# A minibinder against ribonuclease P protein component 2

The starting design was a 63-residue minibinder that laid two helices across ribonuclease P protein component 2 from Methanosarcinaceae. All structures here were modeled, and every effect on binding is a prediction drawn from them.

Target sequence: MEPLLPTLRLRKRYVAIEVLGANVSRESVISAVSSAGASLLGDVGFAAAGISVYGFENGKGIVKCHHTAVSETIAVLAFISVIDNQRVVVQTLGVSGTVKGAATQFLNGA

Starting design: DEKIEEIIEEKAEDMKEEAVEFLEKIKEAKKKGDNKAAKKAYEKFQEKLNEIRDDFRDEIAEA

The binder's first helix ran from the target's loop residues Gly21, Arg87 and Val88, past Ser81, and along a helical face formed by Phe79, Ala78, Ala75 and Ser71. Near its end, binder Lys30 formed a salt bridge with target Glu72. The second helix met the same face around Ile74 and reached strand residues Leu20 and Gln91.

Each mutant was made from, and compared with, the baseline, meaning the best design up to that point.

## Leucine in place of Ile8

Leucine in place of Ile8, in the first helix, was predicted to be neutral. Isoleucine had rested on target Gly21, Arg87 and Val88, whereas leucine touched Gly21 and Val89. Elsewhere, binder Arg57 gained a salt bridge with target Glu18, and binder Leu23 lost target Ala75. These exchanges apparently balanced, and Ile8 stayed.

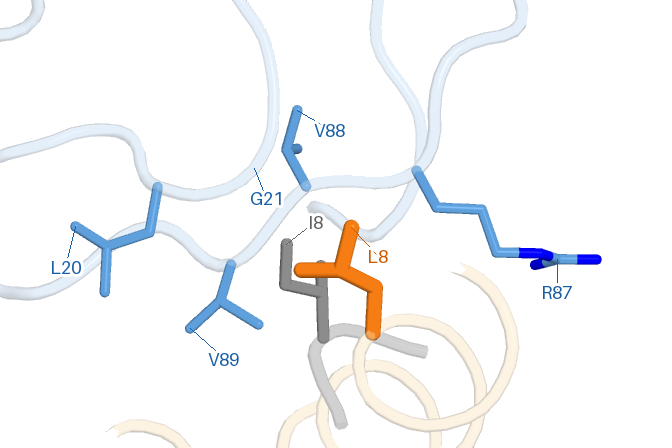
Leucine in place of Ile8 near target Gly21, Arg87, Val88 and Val89, with the old side chain gray, the new one orange and target residues blue. These views use one predicted model apiece and draw its polar contacts as dashes; some don't hold up in repeat predictions, and the text doesn't count them.

## Tyrosine in place of Ala19

Tyrosine in place of Ala19 underperformed in silico. The alanine, midway along the first helix, nestled against target Ala75, Ala78 and Phe79. The mutant could not be placed reliably on the target, plausibly because a ring did not fit where a methyl group had.

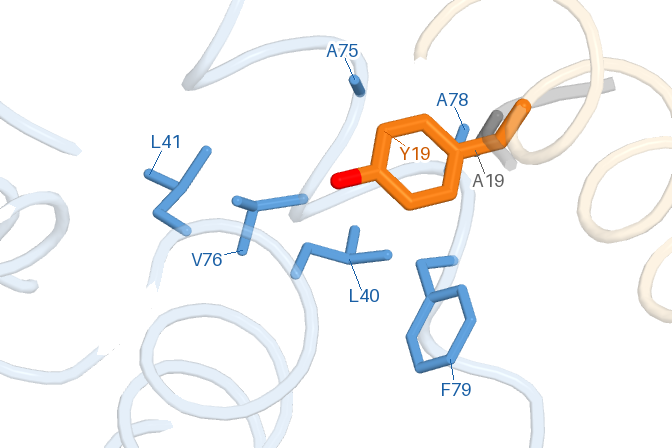
Tyrosine in place of Ala19, overlaid on the earlier design's pose near target Ala75, Ala78 and Phe79.

## Glutamate in place of Ala12

Glutamate in place of Ala12 was a predicted loss. Alanine had lain against target Ser81, and with glutamate the binding arrangement became uncertain. A longer, charged side chain may have been hard to accommodate so near the loop.

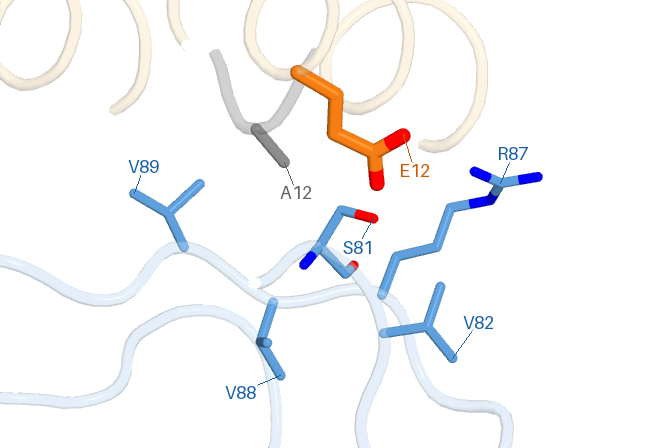
Glutamate in place of Ala12, with target Ser81, Arg87 and Val88.

## Asparagine in place of Ala12

Asparagine in place of Ala12 also came out behind in the prediction. Again, no dependable model of the complex emerged. Since asparagine is uncharged, size or polarity beside target Ser81 seemed a likelier shared problem than charge alone.

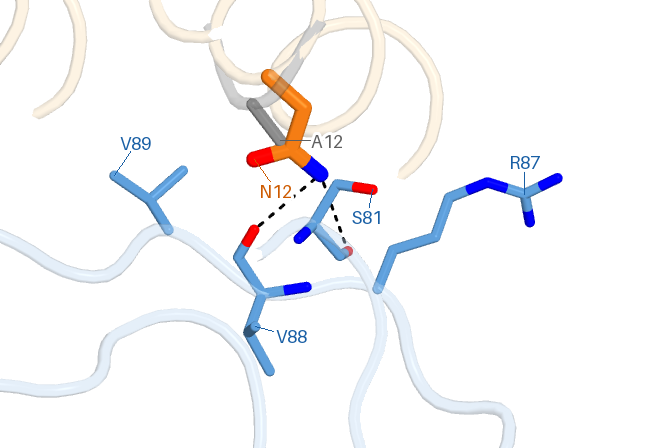
Asparagine in place of Ala12, with target Ser81, Val88 and Val89.

## Methionine in place of Gln46

Methionine in place of Gln46, in the second helix, was far superior by the score and became the baseline. Glutamine had only grazed target Ile74, while methionine packed against it. A flexible, nonpolar side chain probably covered the isoleucine better than an amide could.

Other contacts shifted too. Binder Met15 reached target Gln91, binder Ile26 met target Ser71, and binder Lys30 hydrogen-bonded to the backbone of target Thr68. Binder Tyr42 and Phe45 lost target Ser71 and Ala75, respectively.

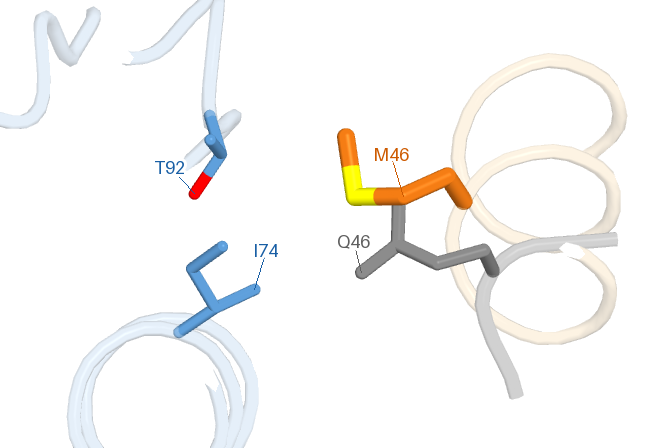
Methionine in place of Gln46, with target Ile74 and Thr92.

## Phenylalanine in place of Tyr42

Phenylalanine in place of Tyr42 came out ahead in the prediction and joined Met46 in the baseline. Tyrosine had leaned on target Ile74, and phenylalanine touched both Ile74 and Ser71. Removing the hydroxyl may have let the ring settle closer.

Along the same helix, binder Phe45 regained target Ala75, Leu49 met target Ala78, and Arg53 hydrogen-bonded to the backbone of target Thr92. The contacts recently gained by binder Met15, Ile26 and Lys30 disappeared, so the previous improvement evidently did not depend on keeping them.

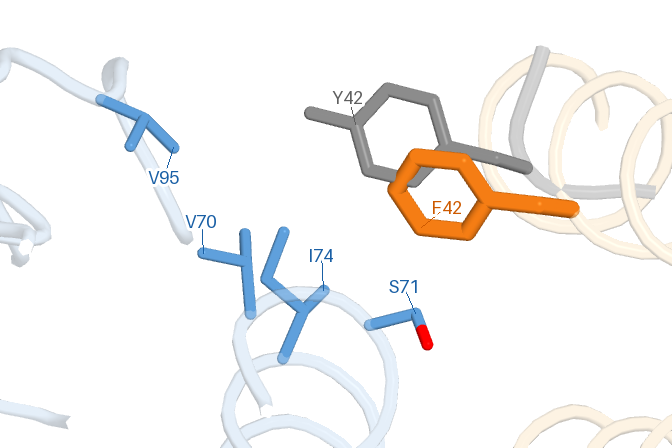
Phenylalanine in place of Tyr42, with target Ser71 and Ile74.

## Isoleucine in place of Leu23

Isoleucine in place of Leu23, in the first helix, was predicted to be beneficial and was carried forward. Leucine had contacted target Leu40, Glu72 and Ala75, and isoleucine kept these while adding Leu41. The two are isomers, so branching nearer the backbone presumably matched this largely nonpolar patch better.

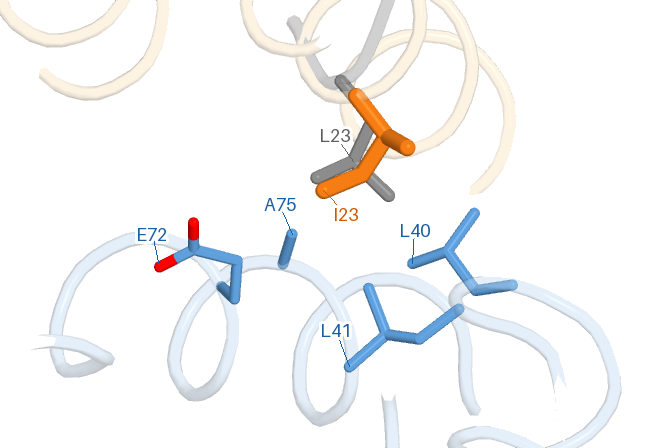
Isoleucine in place of Leu23, with target Leu40, Leu41, Glu72 and Ala75.

## Alanine in place of Glu9

Alanine in place of Glu9 made no appreciable difference in silico. Glutamate had both lain against target Arg87 and formed a salt bridge with it, and alanine kept only the packing. The charge pair seemed to contribute little, as is common where water competes. Glu9 remained.

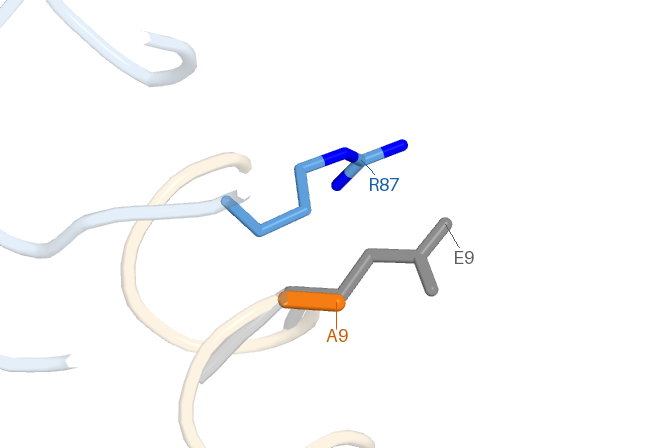
Alanine in place of Glu9, with target Arg87.

## Valine in place of Ile8

Valine in place of Ile8 tied with the baseline by the score and was not adopted. It reached the same target residues, Gly21, Arg87 and Val88, suggesting that isoleucine's extra carbon was dispensable.

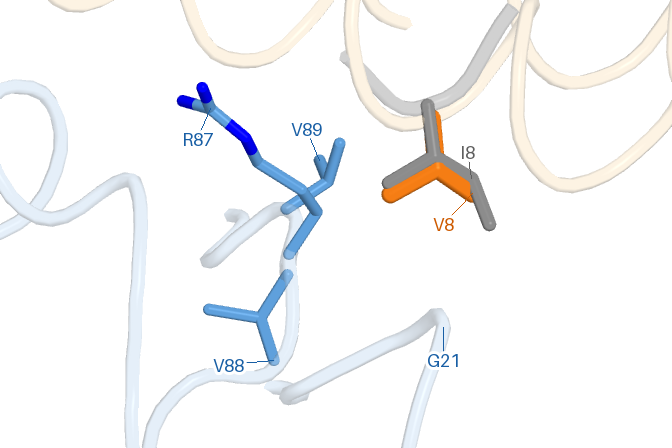
Valine in place of Ile8, with target Gly21, Arg87 and Val88.

## Glycine in place of Ala12

Glycine in place of Ala12 was neutral in the prediction, and alanine stayed. The packing on target Ser81 gave way to faint contacts with Ala78, Ser81, Val88 and Val89. Together with the glutamate and asparagine results, this suggested that staying small mattered more than the methyl group's contact.

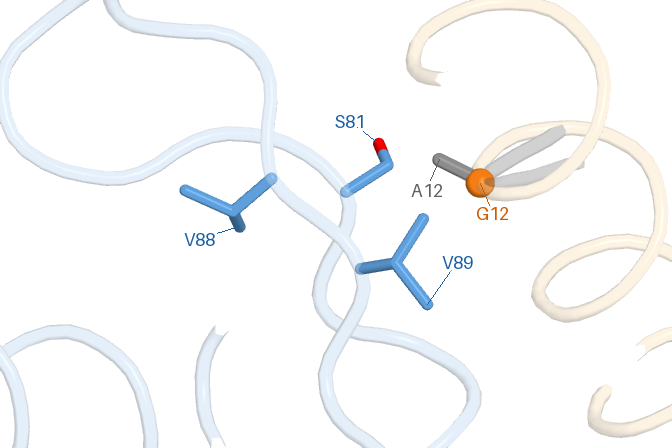
Glycine in place of Ala12, with target Ser81, Val88 and Val89.

## Tyrosine in place of Phe22

Tyrosine in place of Phe22 brought neither a predicted gain nor a loss. Phenylalanine had covered target Ser71 and Ala75. Tyrosine stayed against Ser71 and hydrogen-bonded to it but lost Ala75, perhaps an even trade. Phe22 was retained.

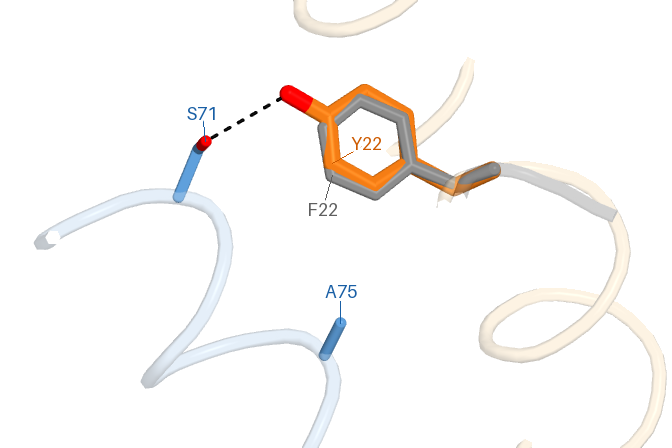
Tyrosine in place of Phe22, with target Ser71 and Ala75.

## Aspartate in place of Glu13

Aspartate in place of Glu13 performed about like the baseline in silico and was set aside. Both acids merely brushed target Ser81, so shortening the side chain probably had little to disturb.

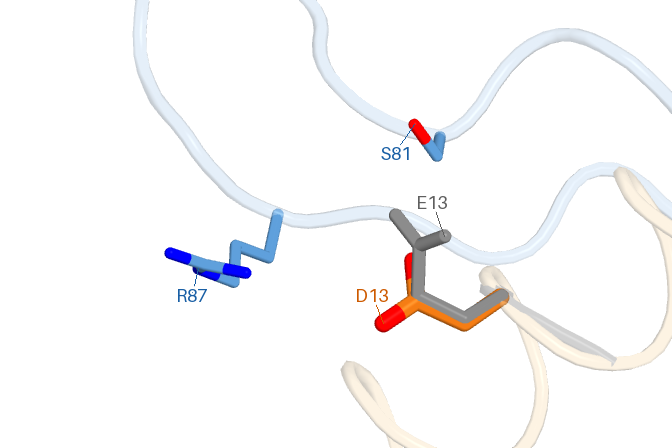
Aspartate in place of Glu13, with target Ser81 and Arg87.

## Phenylalanine in place of Lys16

Phenylalanine in place of Lys16 was predicted to be strongly deleterious. Both residues packed on target Phe79, though in the mutant binder Phe56 lost target Val89. A rigid ring may have fitted less well than lysine's flexible chain, but the contacts alone did not explain so large a drop.

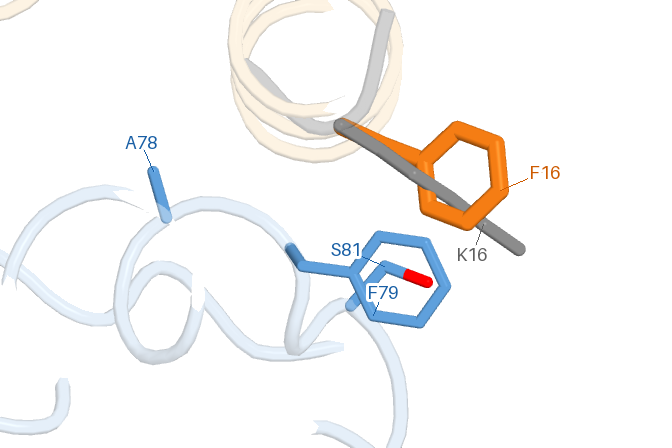
Phenylalanine in place of Lys16, with target Ala78, Phe79 and Ser81.

## Leucine in place of Phe56

Leucine in place of Phe56, in the second helix, left the prediction essentially unchanged. The ring had spanned target Leu20 and Val89, while leucine reached only Val89. Binder Ile8 picked up both target residues, which may have compensated. The baseline kept Phe56.

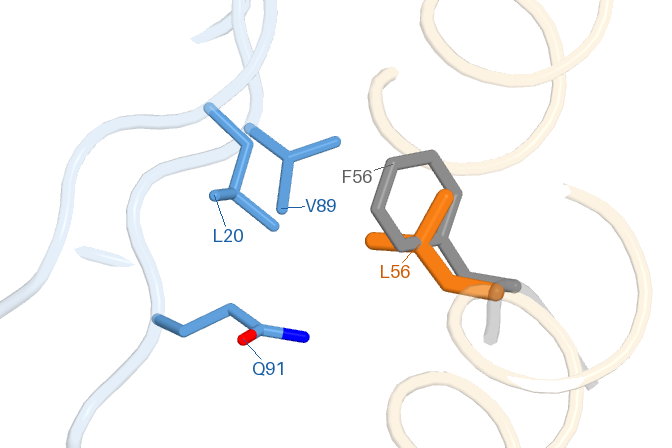
Leucine in place of Phe56, with target Leu20, Val89 and Gln91.

## Glutamine in place of Glu13

Glutamine in place of Glu13 was level by the score and was not kept. The marginal touch on target Ser81 vanished, leaving no consistent contact. Neither length nor charge appeared important at this peripheral position.

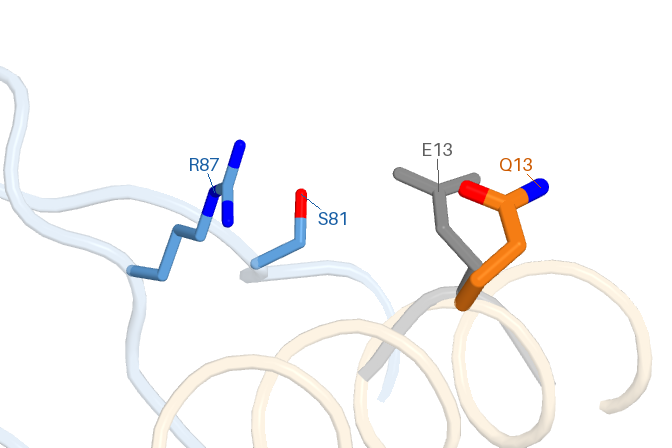
Glutamine in place of Glu13, with target Ser81 and Arg87.

## Tryptophan in place of Lys16

Tryptophan in place of Lys16 underperformed by a wide margin in silico. It still lay against target Phe79, and the contacts offered no clear cause. Binder Phe56 kept its contact this time, so the penalty shared with phenylalanine more likely reflected aromatic bulk or the loss of lysine's charge.

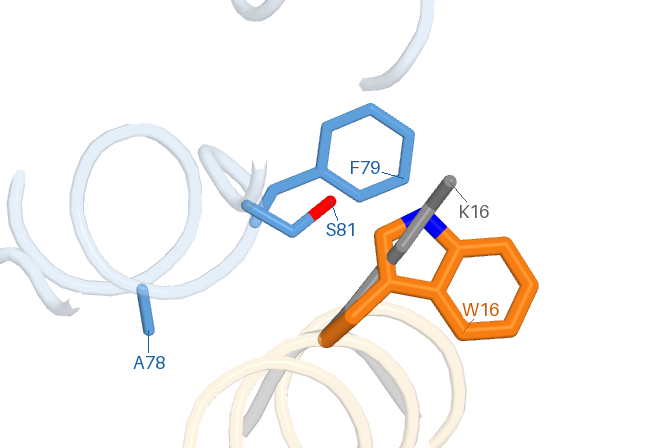
Tryptophan in place of Lys16, with target Ala78, Phe79 and Ser81.

## Histidine in place of Ile8

Histidine in place of Ile8 was a large predicted loss. It kept target Gly21 but exchanged Arg87 and Val88 for Leu20 and Val89. Leucine had made a similar shift without penalty, so the likelier difficulty was a polar ring among nonpolar neighbors.

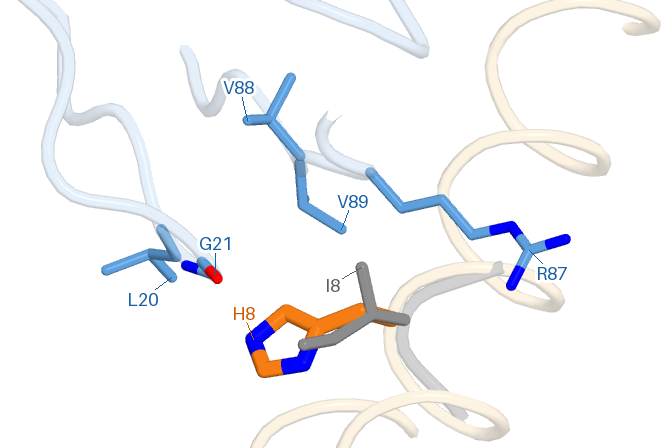
Histidine in place of Ile8, with target Leu20, Gly21, Arg87, Val88 and Val89.

## The final design

The best design overall carried methionine in place of Gln46, phenylalanine in place of Tyr42 and isoleucine in place of Leu23. It far outperformed the starting design in silico, and its interface was modeled with confidence.

Final design: DEKIEEIIEEKAEDMKEEAVEFIEKIKEAKKKGDNKAAKKAFEKFMEKLNEIRDDFRDEIAEA

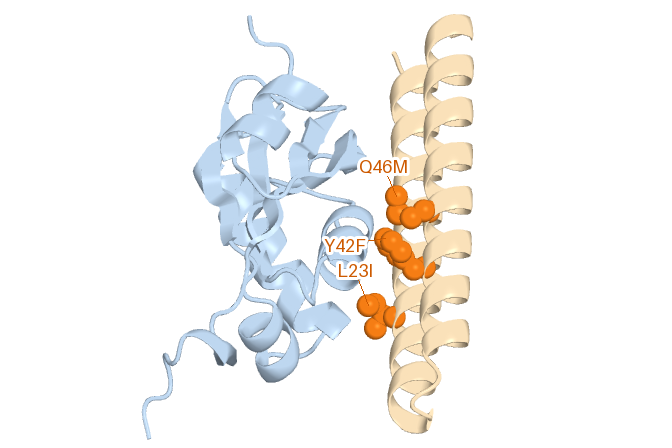
The final complex, with the target pale blue, the binder pale orange and side chains that differ from the start as orange spheres.

## What the target wanted

The predictions favored nonpolar coverage of the target's helices. Binder Met46, which gave the largest gain, joined Phe42 and Phe45 around target Ile74, and binder Ile23 fitted against target Leu40, Leu41 and Ala75. Either phenylalanine or tyrosine served at binder position 22, beside target Ser71.

Toward the loops and strands, the models favored an aliphatic side chain at binder position 8 and accepted phenylalanine or leucine at 56. Small residues suited the close approaches: alanine at 19, and alanine or glycine at 12. Negative charge at binder positions 9 and 13 appeared optional.

The predictions argued against tyrosine at binder position 19, larger polar residues at 12, histidine at 8, and aromatic replacements for Lys16, even with target Phe79 alongside.